# An antibody Fv against a KTSC domain-containing protein

The binder covers an aromatic stretch of β-sheet on a KTSC domain-containing protein from *Comamonas*, along with part of a helix, nearby loops and a tail ending in arginine.

Target: MEAPTQPFPGGVDMEIRQLHSSAISRAGFDAQTGVLRIWFTSDPAQGYDFFRVPPAVWQGLLSAPSAGRYFHAHIEKQYAAR

Starting Fv: VH: QVQLVQSGAEVKKPGSSVKVSCKASGGTLGKDYVSWVRQAPGQGLEWMGWIIPTSGSANYAQKFQGRVIITADESSNTAYMELNSLKSEDTAVYYCAKEIYTLVFSDDDVTVEMNVIWGQGTMVTVSS VL: DIVLTQTPLSLPVSLGDQASISCRSSQSLLDNGVLYQLHWYLQKPGQSPKLLIYKVSNRASGVPDRFSGSGSGTDFTLKISRVEAEDLGVYFCSQTANPYQDTFGAGTKLELK

Here is the predicted structure of the unmutated complex.
Amino acid sequence: MEAPTQPFPGGVDMEIRQLHSSAISRAGFDAQTGVLRIWFTSDPAQGYDFFRVPPAVWQGLLSAPSAGRYFHAHIEKQYAAR
Amino acid sequence: QVQLVQSGAEVKKPGSSVKVSCKASGGTLGKDYVSWVRQAPGQGLEWMGWIIPTSGSANYAQKFQGRVIITADESSNTAYMELNSLKSEDTAVYYCAKEIYTLVFSDDDVTVEMNVIWGQGTMVTVSS
Amino acid sequence: DIVLTQTPLSLPVSLGDQASISCRSSQSLLDNGVLYQLHWYLQKPGQSPKLLIYKVSNRASGVPDRFSGSGSGTDFTLKISRVEAEDLGVYFCSQTANPYQDTFGAGTKLELK
């Protein structure tokens, strides 16, 4: 089944990973919608969504030597946030 | 600081269309959402839709689907809202609003700051 | 659509009073253990709206600390610890939890008795 265009509400179950990063506590990705969710260590209860993120960028975040630097370089200024 | 300057007031007849512009100065429209919100006289705020200016991806409130077109032109740093088939009920002030997310990195943490910058509003009057 | 219901619609105050404004959503704004996308705006007479509080409890830049936001699930509150004349106007809550159908509350007018 092709991904739905508007995965809300009911909480689309995204793949969530704990990160060992001074800046990012965990991140989630919904491959069906391209939504990347980032929780920063300063406020771990508040996620921030980034939209239309390619799966390759998600995999890059997971594999990067520094998730924080990867985020700053490849995500922060590239994708709309909410 | 980014400012949004909208086109001037318009008087329209029922059945016509209006296209309101929203130009960013002191910065770019950027990657974050630009929303259009209207306010009929003495009434509350009504969301019409948003656009992601860099991709051109737009989404509309169900009430306006089929009548509203939201676009952005990166080269002129301007967003537009066009409302077709105007009715007297469409008499309102039309606002554009730009969301701005700023991440502040420090040795100890990352903080997120958000703001929303509003244009001055454009009065559209629909009368016969 | 997520309906936001504000109470009261009109809130008469004296300067120096505490004020409390409620915003209730028709469905929970909690998404998969994640943030509430519930925001507060102030519109002073003749002006565009201005962001006060984003994501329930975060003050926007330049907003005095007498403003605070709280809540969870479906119930959200904006509080003003000591009302000043510059605080008069209409307060709106808004939600972006459904990013494809943003909505606003009907507004609460904060006005002098």
């Amino acid at each position: 089944m092709e991904a739905p265009t508007q995965p809300f509400p009911g909480g689309v179950d995204m793949e969530i990973r704990q990160l060992h990063s001074s800046a990012i506590s965990r991140a989630g990705f919904d491959a069906q919608t391209g939504v990347l969710r980032i929780w920063f260590t300063s406020d771990p209860a508040q996620g921030y969504d980034f939209f239309r993120v390619p799966p390759a960028v998600w995999q890059g975040l997971l594999s990067a030597p520094s998730a924080g630097r990867y985020f700053h370089a490849h995500i922060e200024k590239q994708y709309a946030a909410r | 600081q980014v400012q949004l300057v909208q086109s001037g007031a318009e008087v329209k007849k029922p059945g016509s269309s209006v296209k309101v512009s929203c130009k960013a100065s002191g910065g770019t429209l950027g990657k974050d959402y630009v929303s259009w919100v209207r306010q009929a006289p003495g009434q509350g705020l009504e969301w019409m839709g948003w656009i992601i200016p860099t991709s051109g991806s737009a989404n509309y409130a169900q009430k306006f689907q089929g009548r509203v077109i939201i676009t952005a032109d990166e080269s002129s740093n301007t967003a537009y809202m066009e409302l077709n088939s105007l009715k007297s009920e469409d008499t309102a002030v039309y606002y554009c609003a730009k969301e701005i997310y700023t991440l502040v990195f420090s040795d100890d943490d990352v903080t997120v700051e958000m703001n929303v910058i509003w244009g001055q509003g454009t009065m559209v009057t629909v009368s016969s | 659509d997520i309906v936001l219901t504000q109470t009261p619609l009109s809130l008469p105050v004296s300067l120096g009073d505490q004020a409390s404004i409620s915003c209730r959503s028709s469905q929970s704004l909690l998404d998969n253990g994640v943030l509430y996308q519930l925001h507060w705006y102030l519109q002073k007479p003749g002006q565009s709206p201005k962001l006060l509080i984003y994501k329930v409890s975060n003050r926007a830049s330049g907003v005095p600390d007498r403003f605070s936001g709280s809540g969870s699930g479906t119930d959200f509150t904006l509080k003003i610890s000591r009302v000043e004349a510059e605080d008069l106007g209409v307060y709106f809550c808004s939600q972006t939890a459904n990013p494809y159908q943003d909505t606003f509350g009907a507004g609460t007018k904060l006005e002098l008795k």

Residues are numbered sequentially along each chain. All structures and binding outcomes here are computed predictions, not measurements. Each step is compared with the baseline, the best design so far.

## Step 1: Light-chain 99

The mutation is light-chain proline 99 to tryptophan, in CDR-L3. The proline rests against target Phe51. Predicted binding favors the variant, which becomes the baseline. Tryptophan keeps the same partner and may offer it more surface, although heavy-chain Leu103 loses target Phe40.

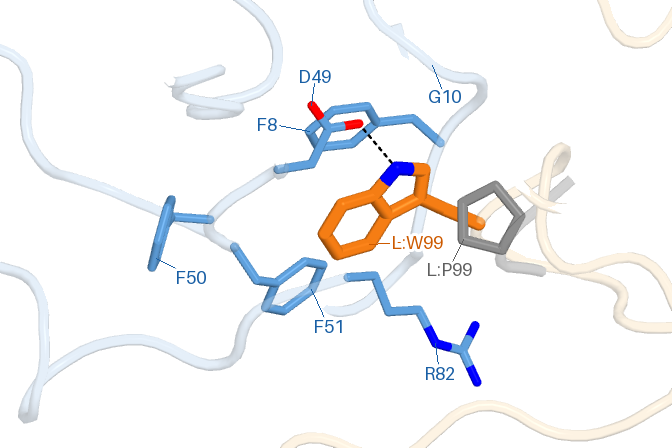
Light-chain proline 99 (gray) to tryptophan (orange), with target residues including Phe51 in blue. These views use one predicted model apiece and draw its polar contacts as dashes; the description keeps to bonds found in a majority of the models.

## Step 2: Heavy-chain 110

Heavy-chain valine 110 to threonine alters a CDR-H3 residue that touches target Phe40 and hydrogen-bonds through its backbone to target Ser42. One would expect this variant to bind more weakly than the baseline. Both contacts survive, so the cost may lie in placing a hydroxyl against a nonpolar ring.

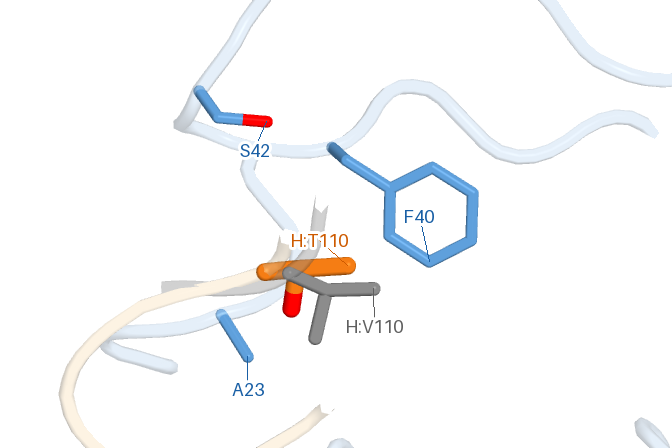
Heavy-chain valine 110 to threonine, with target Ala23, Phe40 and Ser42.

## Step 3: Heavy-chain 59, 101 and 111

The heavy chain takes asparagine 59 to histidine, tyrosine 101 to arginine and threonine 111 to valine. Tyr101, in CDR-H3, contacts target Tyr48, Ala81 and Arg82; the threonine grazes target Ser42, and the asparagine has no stable partner. Predicted affinity falls sharply.

The new arginine hydrogen-bonds to the backbone of target Ala81 but lacks the Tyr48 contact, while histidine and valine remain peripheral. Positive charge beside target Arg82 is a plausible, unisolated cause.

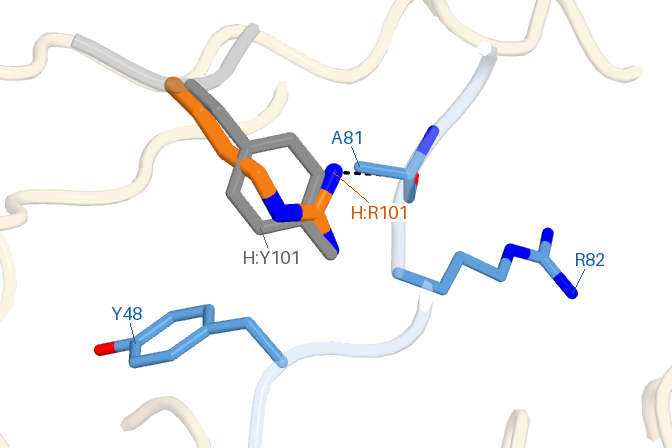
Heavy-chain tyrosine 101 to arginine, with target Tyr48, Ala81 and Arg82.

## Step 4: Heavy-chain 33

Heavy-chain tyrosine 33 to serine replaces a CDR-H1 ring lying against target Ala80 and Arg82. In modelled binding, the advantage goes to the baseline. Serine scarcely reaches Arg82, and hydrogen bonds to the target's tail disappear elsewhere, suggesting that the ring helps seat the tail.

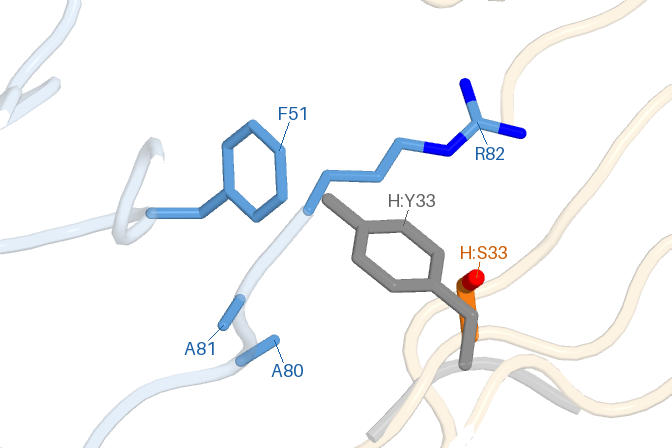
Heavy-chain tyrosine 33 to serine, with target Ala80 and Arg82.

## Step 5: Heavy-chain 31 and 112, light-chain 96

Heavy-chain lysine 31 to asparagine and valine 112 to isoleucine accompany light-chain threonine 96 to arginine. On the target, the lysine hydrogen-bonds to the Glu76 and Tyr79 backbones, the valine meets Phe40 and Tyr48, and the threonine touches Arg82. The variant is expected to bind far more weakly.

Asparagine bonds instead to the backbone of target Lys77 and Gln78, and isoleucine keeps valine's partners. The new arginine sits near target Arg82, which loses its salt bridge to heavy-chain Glu99, so repulsion probably contributes.

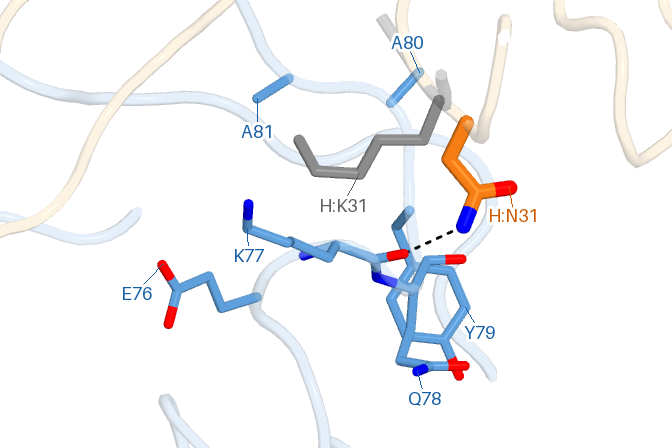
Heavy-chain lysine 31 to asparagine, with target Glu76 through Ala81.

## Step 6: Heavy-chain 33

Heavy-chain tyrosine 33 to phenylalanine removes the hydroxyl from the ring touching target Ala80 and Arg82. Computed affinity rises, and this becomes the baseline. Phenylalanine keeps both partners and adds target Phe51. Read alongside serine, it suggests that this site suits a wholly nonpolar ring.

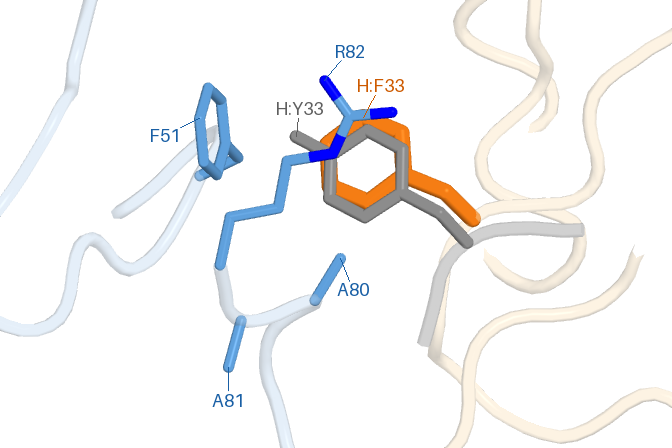
Heavy-chain tyrosine 33 to phenylalanine, with target Phe51, Ala80 and Arg82.

## Step 7: Heavy-chain 57, light-chain 55 and 99

Heavy-chain serine 57 to tyrosine joins light-chain lysine 55 to leucine and tryptophan 99 to proline. On the target, the serine touches Arg52, while the lysine contacts Gln46 and Tyr48 and bonds to the Gly47 and Arg82 backbones. The tryptophan now covers a patch including target Pro9, Val35, Asp49 and Phe51. The variant has the predicted advantage, and all three mutations carry forward.

The pose shifts. Tyrosine lies against target Arg52, leucine has no lasting contact, and proline retains target Phe51 while its backbone bonds to Arg82. Aromatic packing against arginine may help, but no mutation can be credited alone.

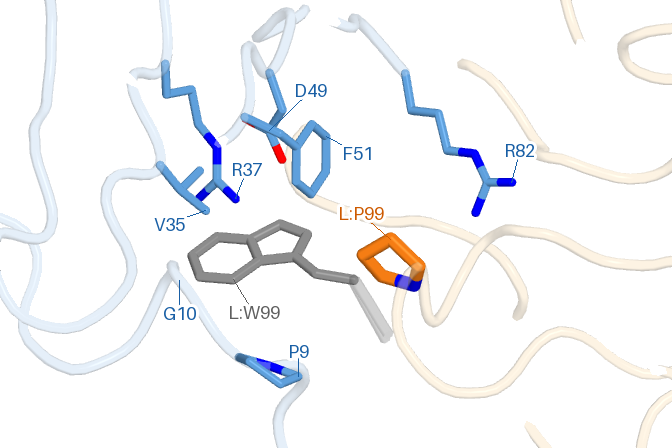
Light-chain tryptophan 99 to proline, with target Asp49, Phe51 and Arg82.

## Step 8: Heavy-chain 52 and 108, light-chain 30

Heavy-chain isoleucine 52 to valine and aspartate 108 to alanine accompany light-chain leucine 30 to tryptophan. The isoleucine, in CDR-H2, spans target Arg52 and Ala80; the aspartate grazes target Ser42, and the leucine lacks a regular partner. One would expect weaker binding than the baseline's.

Valine reaches only Ala80, while alanine and tryptophan make glancing contacts. The lost packing against target Arg52 may account for the decline.

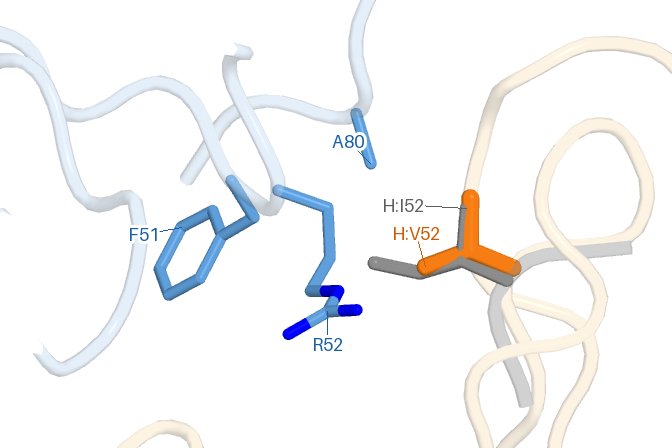
Heavy-chain isoleucine 52 to valine, with target Phe51, Arg52 and Ala80.

## Step 9: Heavy-chain 33, light-chain 35 and 97

Heavy-chain phenylalanine 33 to aspartate joins light-chain leucine 35 to glutamate and alanine 97 to tryptophan. On the target, the phenylalanine contacts Phe51, Ala80 and Arg82, the leucine holds Gln46, and the alanine brushes Phe8. Predicted affinity drops steeply.

The variant cannot be placed reliably, so its contacts are unknown. Exchanging hydrophobic interface residues for carboxylates may be responsible.

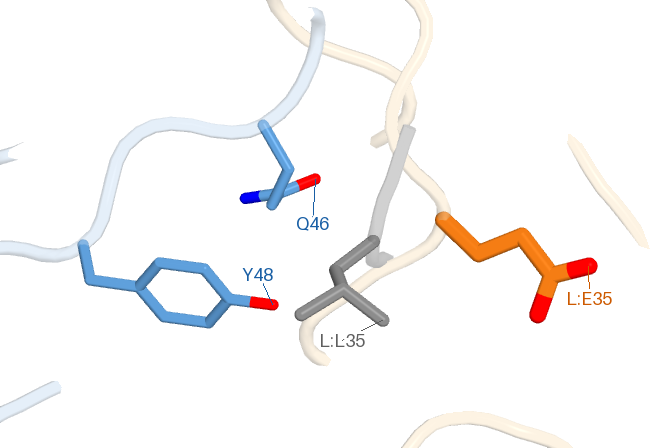
Light-chain leucine 35 to glutamate, overlaid on the baseline pose, with target Gln46 and Tyr48.

## Step 10: Heavy-chain 110

Heavy-chain valine 110 to proline changes a residue now resting on target Phe40 and Tyr48. The predicted result is a tie, and valine stays. Proline keeps both contacts, and heavy-chain Asp109 gains a hydrogen bond to target Ser42. Given the threonine result, nonpolar character seems to matter more than exact shape.

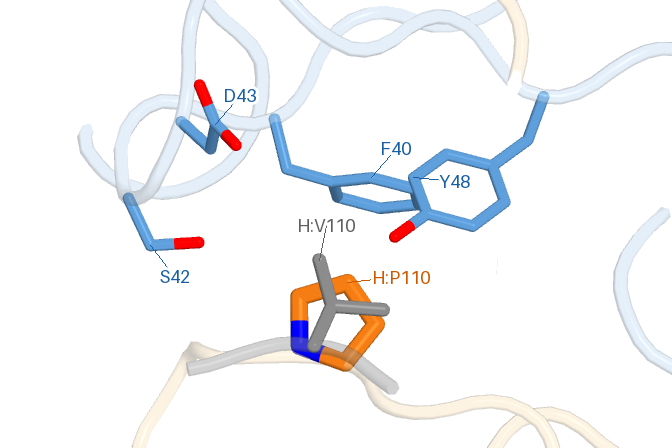
Heavy-chain valine 110 to proline, with target Phe40, Ser42 and Tyr48.

## Step 11: Heavy-chain 109

Heavy-chain aspartate 109 to phenylalanine replaces a CDR-H3 residue that skims target Ser42. The variant is expected to bind much more weakly. The ring likewise only skims Ser42, but the pose moves and heavy-chain Val110 loses target Tyr48. A bulky hydrophobic group here may disturb how the loop sits.

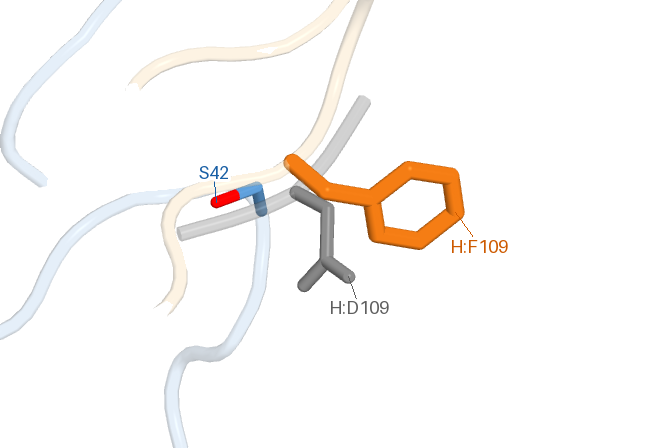
Heavy-chain aspartate 109 to phenylalanine, with target Ser42.

## Step 12: Heavy-chain 101, light-chain 98 and 100

Heavy-chain tyrosine 101 to histidine accompanies light-chain asparagine 98 to aspartate and tyrosine 100 to leucine. The first touches target Ala81 and Arg82, the second Phe8, and the third Phe51. Modelled affinity falls far below the baseline's.

Histidine keeps its partners and bonds to the Ala81 backbone, but both light-chain positions lose their packing, and CDR-H3 contacts rearrange. These losses probably outweigh the new bond, though their shares are unknown.

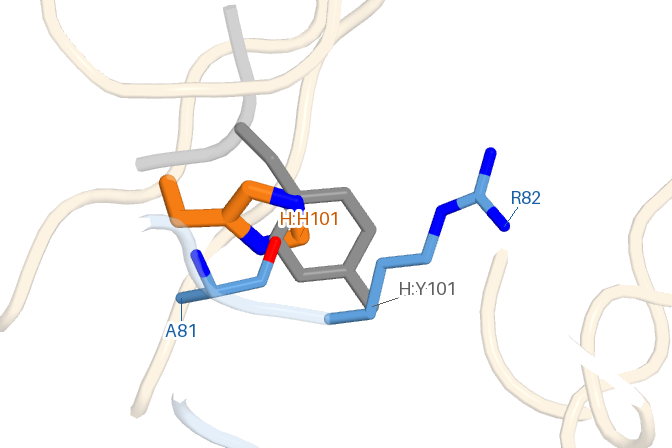
Heavy-chain tyrosine 101 to histidine, with target Ala81 and Arg82.

## Step 13: Heavy-chain 101

Heavy-chain tyrosine 101 to glycine removes the side chain lying on target Ala81 and Arg82. The baseline has a large predicted advantage. Glycine makes no persistent contact, suggesting that the ring supports the target's tail; added loop flexibility may also cost something.

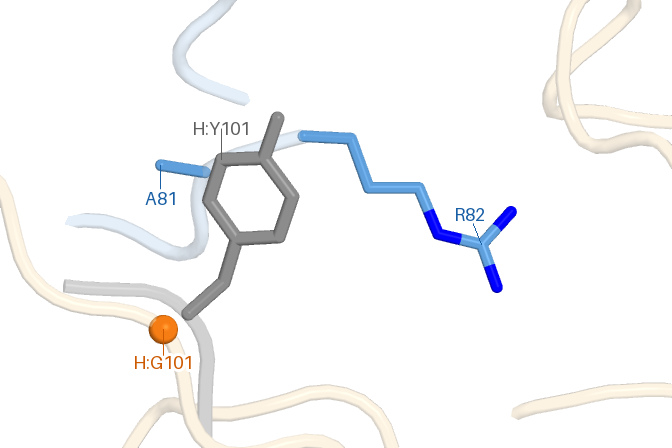
Heavy-chain tyrosine 101 to glycine, with target Ala81 and Arg82.

## Step 14: Heavy-chain 55

Heavy-chain serine 55 to arginine alters a CDR-H2 residue in faint contact with target Arg52. One would expect far weaker binding. The pose changes, and the new arginine finds no stable partner. Repulsion from Arg52 or crowding is possible, but the contacts do not settle the cause.

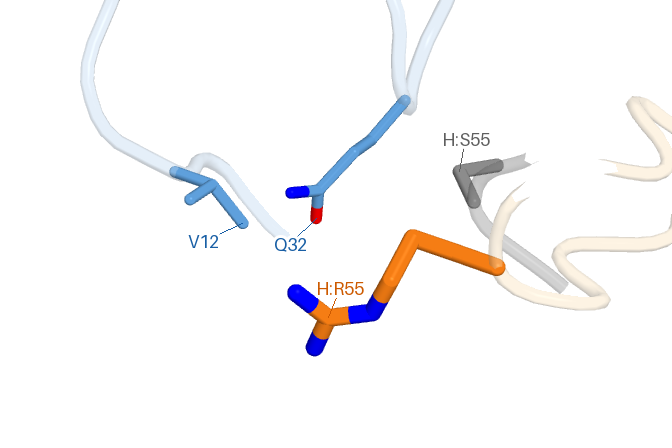
Heavy-chain serine 55 to arginine, with the baseline overlaid on the new pose and target Val12 and Gln32 drawn.

## Step 15: Light-chain 100

Light-chain tyrosine 100 to lysine replaces a CDR-L3 ring adjoining target Phe51. Computed affinity falls markedly. Lysine does not engage the target, the pose shifts, and light-chain Pro99 loses its backbone bond to target Arg82. Leucine also lost the Phe51 contact, so aromatic pairing may anchor this loop.

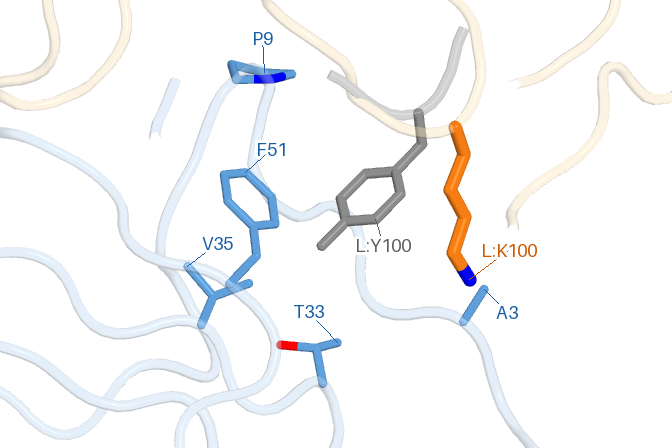
Light-chain tyrosine 100 to lysine, with target Pro9, Val35 and Phe51.

## Step 16: Heavy-chain 55

Heavy-chain serine 55 to glycine removes the side chain grazing target Arg52. Predicted binding is about level, and serine stays. Glycine has no regular contact, which suggests that arginine's penalty comes from added size or charge and not from losing serine.

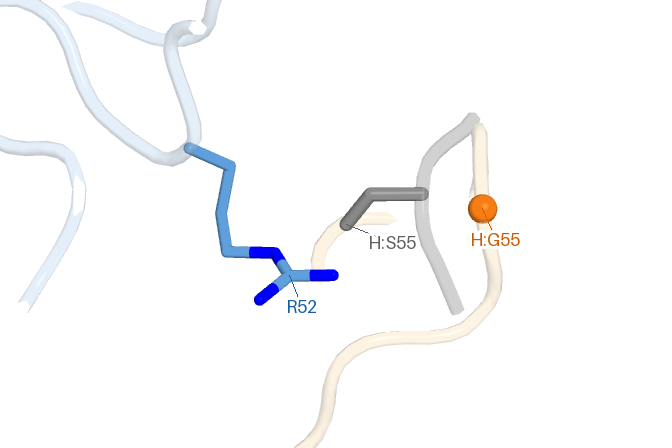
Heavy-chain serine 55 to glycine, with target Arg52.

## What the target asks of a binder

The best design comes from step 7 and is predicted to bind far better than the start. It carries heavy-chain tyrosine 33 to phenylalanine and serine 57 to tyrosine, plus light-chain lysine 55 to leucine, with light-chain Pro99 restored.

Final Fv: VH: QVQLVQSGAEVKKPGSSVKVSCKASGGTLGKDFVSWVRQAPGQGLEWMGWIIPTSGYANYAQKFQGRVIITADESSNTAYMELNSLKSEDTAVYYCAKEIYTLVFSDDDVTVEMNVIWGQGTMVTVSS VL: DIVLTQTPLSLPVSLGDQASISCRSSQSLLDNGVLYQLHWYLQKPGQSPKLLIYLVSNRASGVPDRFSGSGSGTDFTLKISRVEAEDLGVYFCSQTANPYQDTFGAGTKLELK

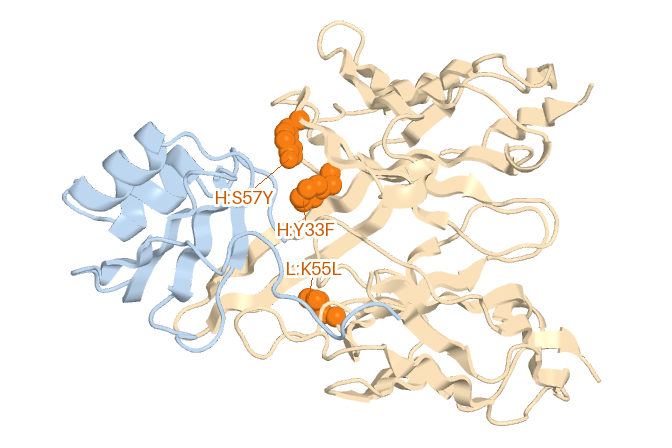
The final complex, with the target pale blue, the binder pale orange and side chains that differ from the start as orange spheres.

The predictions favor surrounding target Arg82 with carboxylates (heavy-chain Glu99, light-chain Asp102) and aromatic rings (heavy-chain Phe33 and Tyr101). They also favor the ring of light-chain Tyr100 on target Phe51, and nonpolar valine or proline at heavy-chain 110 over target Phe40 and Tyr48. Heavy-chain Ile52 and Tyr57 pack against target Arg52, though neither is tested alone.

They disfavor shrinking the interface rings, a polar residue at heavy-chain 110, a bulky hydrophobic one at heavy-chain 109, and probably new positive charge near target Arg52 or Arg82. Heavy-chain 55 appears best kept small.